Student: A tryptophan sits in one of the helices at this site on the target, a transposase. What surrounds it?

Tutor: Nonpolar side chains, an exposed strand and the target's N-terminal loop. All structures and outcomes here are computed, and none is measured.

Student: The target sequence is: MLGDISGLEKIYIVCGYTDMRKSIDGLCAIVEDQLKMDPASSALFLFCGRRRDRIKALFREPDGFVLIYKRLSVRGGYQWPRKQSEVRNLSWREFDWLMSGIDIDQPKAIKAE

The starting minibinder is: QKKLDDLDLKIESDGKSFGRAYSIALMMLAPNGSKKQLKRLKKQVEENYGDNPDGKEIIEELERLIKER

In silico complex, binder last:
Amino acid sequence: MLGDISGLEKIYIVCGYTDMRKSIDGLCAIVEDQLKMDPASSALFLFCGRRRDRIKALFREPDGFVLIYKRLSVRGGYQWPRKQSEVRNLSWREFDWLMSGIDIDQPKAIKAE
Amino acid sequence: QKKLDDLDLKIESDGKSFGRAYSIALMMLAPNGSKKQLKRLKKQVEENYGDNPDGKEIIEELERLIKER
């Protein structure tokens, strides 16, 4: 892996859609109050906007929280899970697929071959 | 509102440490990030993490991705 991401052992996707106007405090509140999880754990938490064109990634560093916001520069949208579970643990491979716009539940969406 | 929709990459922290943020942002952009997004990340890494060995590694990969796009 490029750079040092040691210590981030889990990737949690928050299923459904999140208000992208929320910042660090608001997203931490979702993790604590809605998901009943610790936002300061060794995990990356991912949230997606209603338009599926933007995501926020939240995680803890030793002296504070970090929030990364990305809007898609290409047409389409993230294939974001909307199913019953409030949070879903991803592998780094599934994370890469999701960032690539692939539906992690139906990987045959690629039309090559 | 044009201003809100113009943001395409932003990294913020309520502390001093950005350690893994740039690595994670790179992973988020690598599959389909535009040259513009990649250059924006590179500028932020150069300004805030450029003296760190991990930052230099991230800059090298960003330069490779920019060249390929």

How do they meet?

Tutor: The binder's first strand pairs with the target's strand from F65 to R71, while its first helix lays I24, M27 and M28 against nonpolar side chains, including that tryptophan, W92. Each step makes replacements in the parent, the best binder so far, and is compared with it.

Student: R20K/S23Y/M27R: good idea or bad idea for binding?

Tutor: Neither. Predicted binding holds steady, so the parent stays. Y23 rests on the target's L2 and I5, and R27 forms a salt bridge with its D96. But K20 lacks arginine's hydrogen bonds to the target backbone at S6 and R60, so gains and losses may cancel.

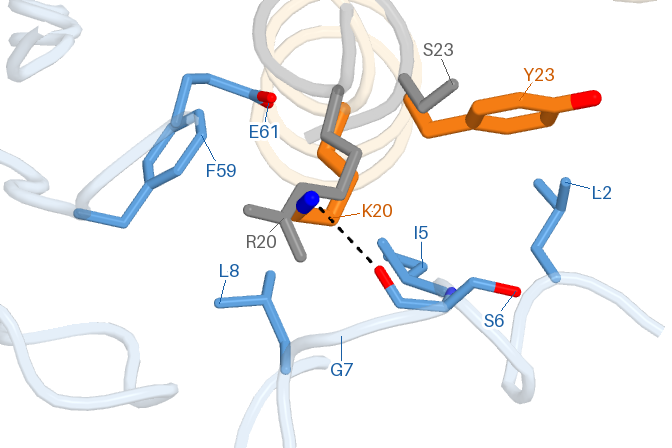
R20K and S23Y near the target's L2, I5 and E61, with old side chains gray, new ones orange and target residues blue. In every panel, a dashed line is a polar contact in that particular model; some don't hold up in repeat predictions, and the text doesn't count them.

Student: Is D8N/L9F expected to enhance or reduce affinity?

Tutor: It is expected to enhance it, and becomes the parent. N8 keeps the backbone pairing with the target's R71 and now packs against it too. F9, like the leucine, only grazes the target's strand. Neither replacement can take sole credit.

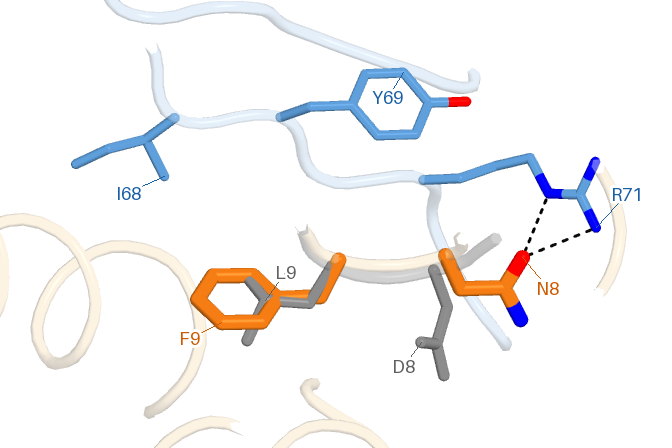
D8N and L9F beside the target's I68, Y69 and R71.

Student: Is binding preserved in M27L/L29E?

Tutor: No, it is predicted to fall. E29 trades packing on the target's K70 for a salt bridge. L27 keeps the target's W92 but loses M1 and F95, perhaps because leucine has less reach than methionine.

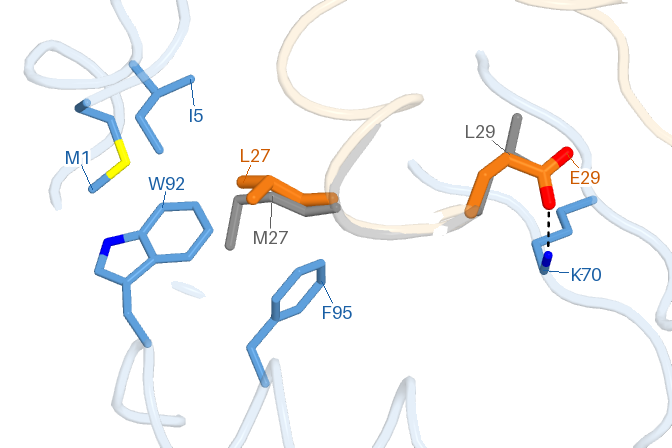
M27L and L29E with the target's M1, K70, W92 and F95.

Student: True or false: F9M/G33Q makes a weaker binder.

Tutor: True, much weaker in the predictions. M9 gains packing on the target's K70, while Q33, in a loop, finds no lasting partner. The contacts hardly explain so large a drop.

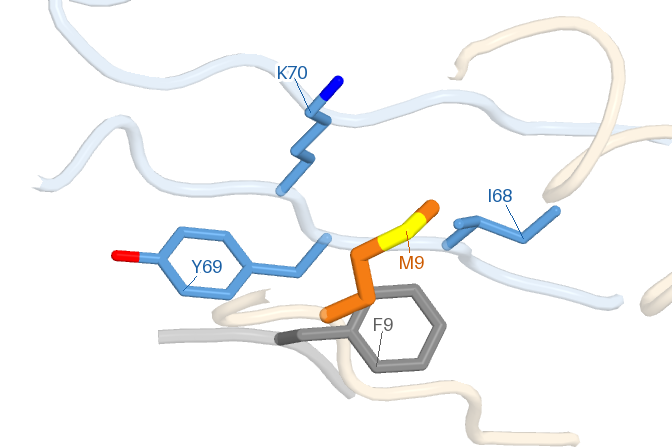
F9M beside the target's I68, Y69 and K70.

Student: Will the target be bound less tightly after G15A/P31F/Q37M?

Tutor: Yes, far less tightly, as modelled. A15 gains contact with the target's D63 and G64, but F31 loses proline's contact with its M99, and M37 gives up a hydrogen bond to its R71 backbone. Replacing glycine and proline may also disturb the binder's loops.

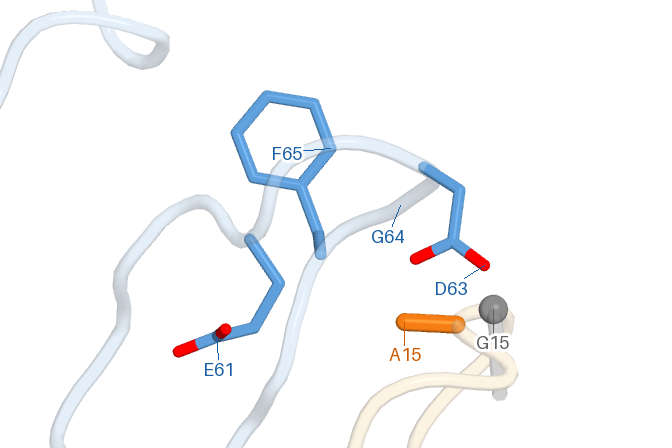
G15A near the target's D63, G64 and F65.

Student: Briefly, what is the expected effect of S13L?

Tutor: It is expected to diminish binding. Both side chains touch the target's V66, but only serine can hydrogen-bond to its F65 backbone. The binder's neighbouring D14 loses a bond there too, suggesting that the small hydroxyl helps secure this end of the strand.

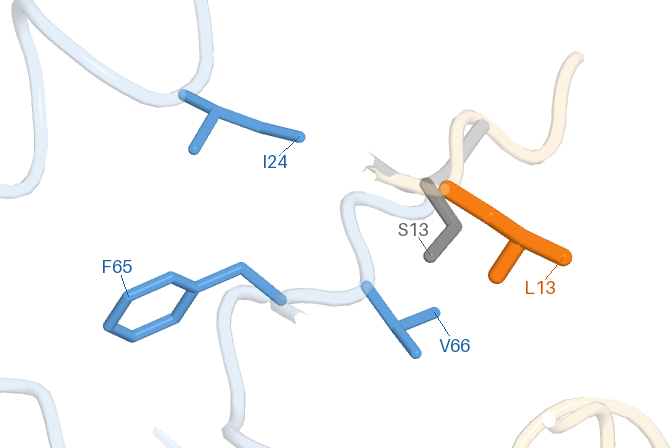
S13L beside the target's F65 and V66.

Student: N8R/M27W/M28T: good idea or bad?

Tutor: Bad; predicted binding drops sharply, and the binder cannot be placed reliably, so its new contacts are unknown. In the parent, M28 nestles among the target's I55, A57, I68 and M99. Short, polar threonine would plausibly fill that space poorly, though the other replacements may contribute.

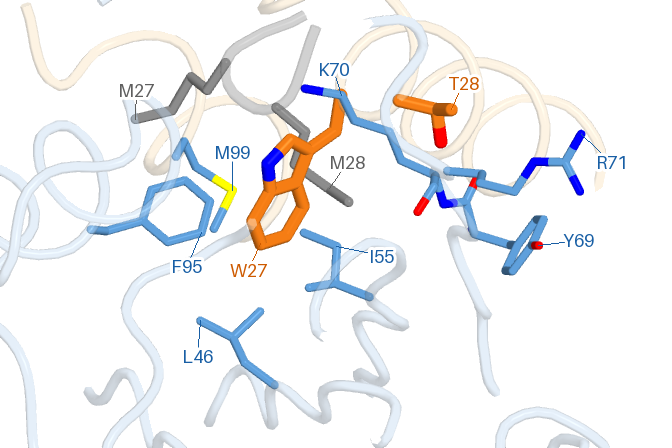
M28T and M27W, with the variant laid onto the parent's pose, near the target's I55, K70, F95 and M99.

Student: Should S23Y/M27R/E57K enhance or reduce affinity?

Tutor: The prediction is enhancement, making this the parent. Where serine touched only the target's L2 and G3, Y23 packs along L2 to S6 and against W92, and hydrogen-bonds to the loop's backbone. R27 keeps methionine's packing partners and adds a salt bridge to the target's D96, a natural job for a long chain with a charged tip. K57, in the binder's third helix, meets the target's L2.

Student: Didn't two of those appear before?

Tutor: Yes, with no predicted gain. Here the binder keeps R20, adds K57 and carries N8 and F9, and any of those could make the difference.

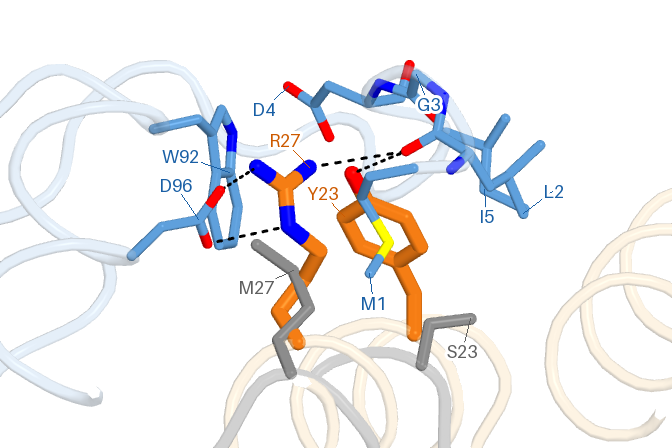
S23Y and M27R with the target's M1 to I5, W92 and D96.

Student: Does Y23L/L65I preserve binding?

Tutor: No, the computed loss is large. L23 touches only the target's L2, giving up the loop hydrogen bonds and W92. The binder's position 65 has no stable target contact either way, so losing tyrosine is the likelier cause, although an effect on folding remains possible.

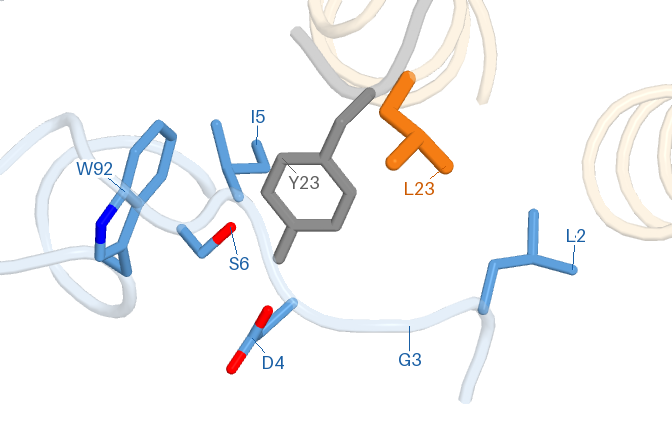
Y23L beside the target's L2 to S6 and W92.

Student: True or false: A25L weakens binding.

Tutor: True, according to the predictions. Alanine only brushes the target's I68. Leucine packs against it, but the binder's F9 and I11 lose their contacts there. The larger side chain probably crowds out its neighbours.

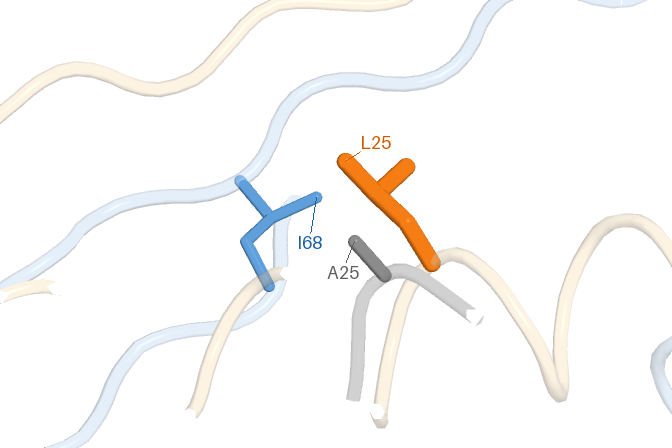
A25L beside the target's I68.

Student: Is the target held less tightly after F9K/I24Y?

Tutor: Yes, much less tightly in the model. K9 loses phenylalanine's packing on the target's I68 and K70. Y24 keeps isoleucine's partners, the target's L8, L44, F59 and I68, and adds W92, but its bulk and hydroxyl may suit that greasy pocket poorly. Either replacement could be responsible.

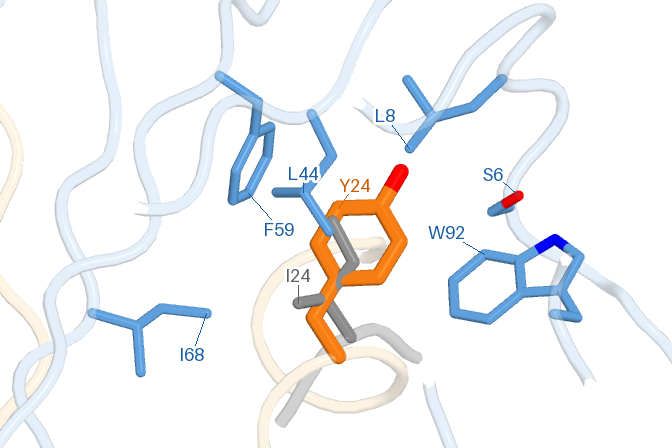
I24Y among the target's L8, L44, F59, I68 and W92.

Student: What should I expect from E12I/R20H?

Tutor: Diminished predicted binding. I12 keeps the backbone pairing with the target's L67. H20 still hydrogen-bonds to the target's S6, but no longer to G7 or R60, and loses L8 packing. Histidine seems too short to span what arginine does.

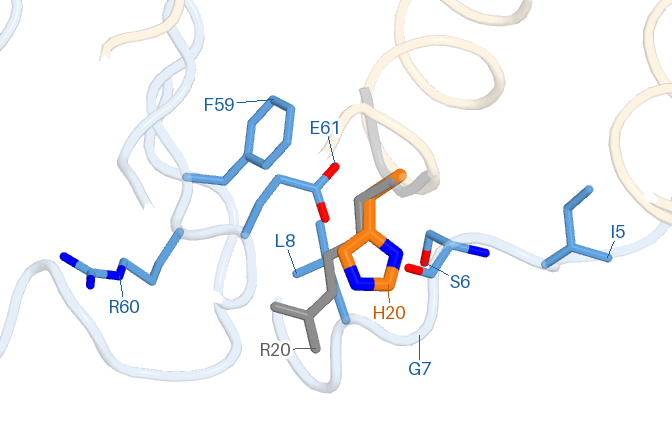
R20H near the target's S6 to L8 and F59 to E61.

Student: N8D/D14N/F18L: good or bad for binding?

Tutor: Neither; modelled binding holds steady and the parent stays. D8 adds a salt bridge to the target's R71, N14 preserves aspartate's hydrogen bonds to its F65, and L18 remains at the fringe. An extra salt bridge does not guarantee a gain.

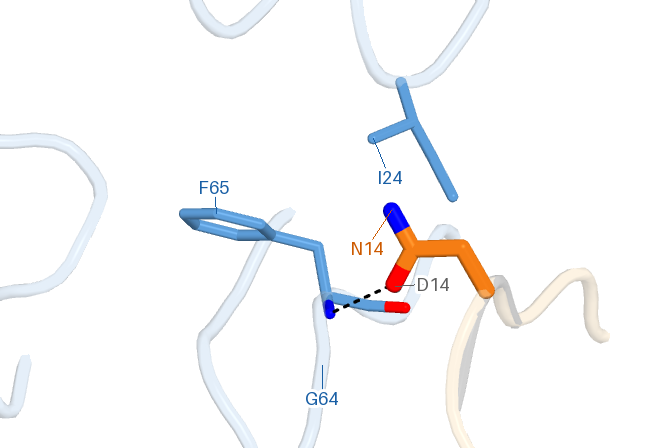
D14N beside the target's I24, G64 and F65.

Student: Is I11F/K16H expected to raise or lower affinity?

Tutor: Neither is expected, so the parent is unchanged. F11 covers the target's I68 as isoleucine does. Position 16 bonds to the target's D63 through its own backbone, which may explain why histidine serves as well as lysine.

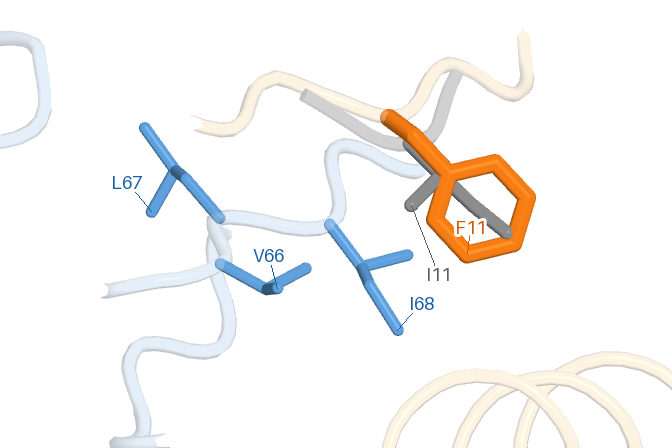
I11F beside the target's V66, L67 and I68.

Student: Is binding preserved with N8D/Y23W?

Tutor: No, the model has it reduced. D8 keeps asparagine's contacts with the target's R71. W23 touches only the target's G3 and makes none of tyrosine's hydrogen bonds. Since D8 also appears in a neutral variant, tryptophan is the likelier cause; an aromatic ring alone seems insufficient.

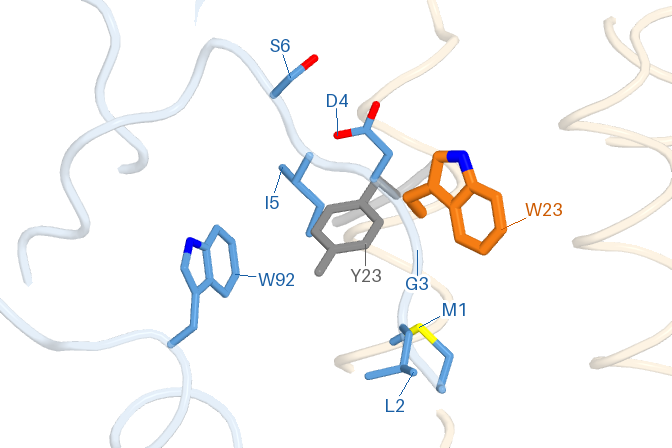
Y23W with the target's M1 to S6 and W92.

Student: True or false: N8R/D54E gives weaker binding.

Tutor: True, as computed. R8 keeps the backbone pairing and reaches the target's S73, but puts a positive charge beside its R71. E54 touches the target's I5 just as aspartate does, so repulsion is a plausible explanation.

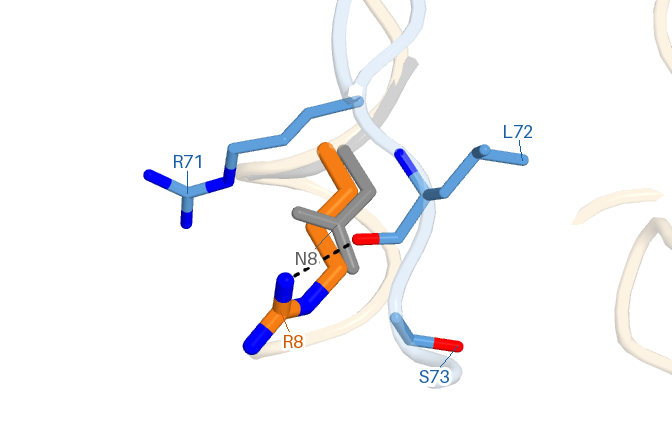
N8R near the target's R71, L72 and S73.

Student: Will E12Q/K16F/R27G loosen the hold on the target?

Tutor: Yes, greatly, the predictions say. Q12 and F16 retain their backbone bonds. G27 gives up the packing on the target's M1, W92 and F95 and the salt bridge to D96. Glycine also tends to destabilize helices, making it the main suspect.

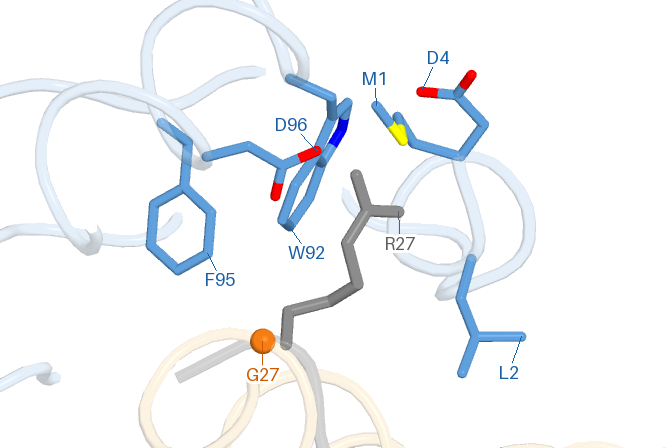
R27G near the target's M1, W92, F95 and D96.

Student: In short, what is expected of F9V/K10R?

Tutor: Greatly diminished binding is expected. R10 keeps the strand pairing and adds packing on the target's Y69. V9 still touches the target's K70 but loses I68. Every variant giving up F9 fares much worse, which suggests the ring matters, though each carries another replacement.

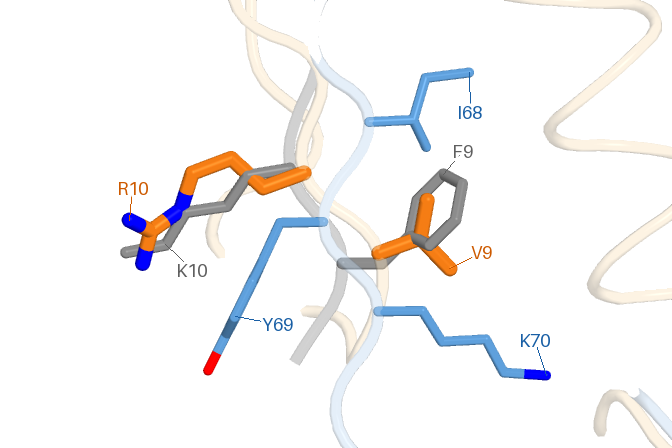
F9V and K10R beside the target's I68, Y69 and K70.

Student: F18L: good idea or bad?

Tutor: Good; predicted affinity rises, and this becomes the parent. Both side chains only skim the target, while the binder's adjacent S17 switches a hydrogen bond from the target's D63 to E61. The loop may settle better, but the contacts offer no clear explanation. Alongside N8D/D14N, this same replacement brings no gain.

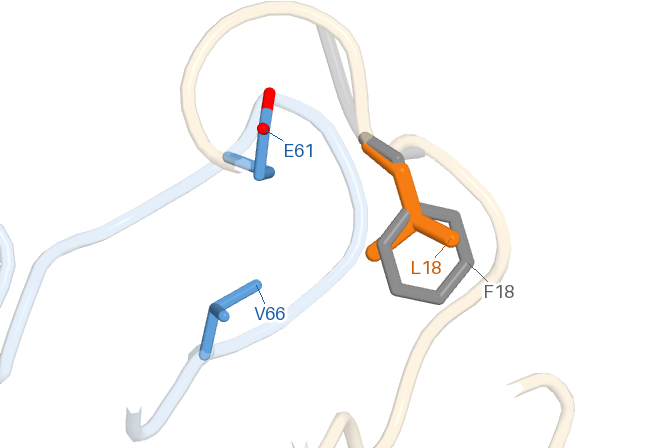
F18L near the target's E61 and V66.

Student: Which design comes out best overall?

Tutor: That one, carrying D8N/L9F/F18L/S23Y/M27R/E57K. It is predicted to bind far better than the start, with a confidently modelled interface.

Its sequence is: QKKLDDLNFKIESDGKSLGRAYYIALRMLAPNGSKKQLKRLKKQVEENYGDNPDGKKIIEELERLIKER

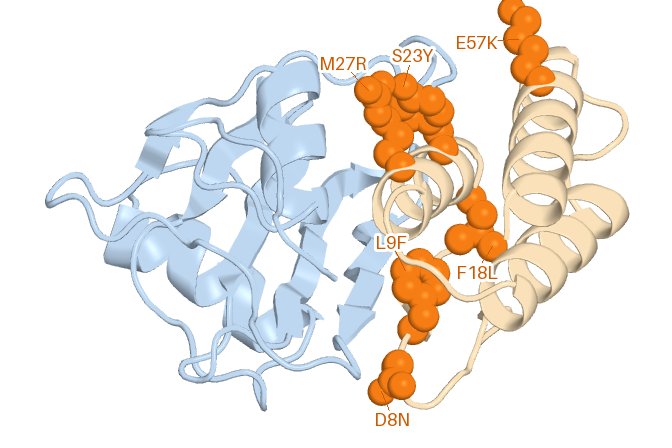
The final complex, with the target pale blue, the binder pale orange and side chains that differ from the start as orange spheres.

Student: So what does this target want from a binder?

Tutor: The predictions favor backbone pairing from binder positions 8 to 14 along the target's F65 to R71. That stretch does best with no positive charge at 8, phenylalanine at 9 and serine's hydroxyl at 13. Positions 11 and 16 appear more tolerant, and leucine suits 18 in the final setting.

On the binder's first helix, they favor R20 reaching the target's backbone, Y23 lying between its N-terminal loop and W92, and R27 covering W92 and F95 while pairing with D96. The binder's I24 and M28 supply the nonpolar core of the interface, and position 25 is best kept small.

They disfavor shortening 20 or 27, putting leucine or tryptophan at 23, placing polar groups at 24 or 28, and changing the loop glycines or proline. Most of those replacements come in combinations, so their individual roles remain inferences.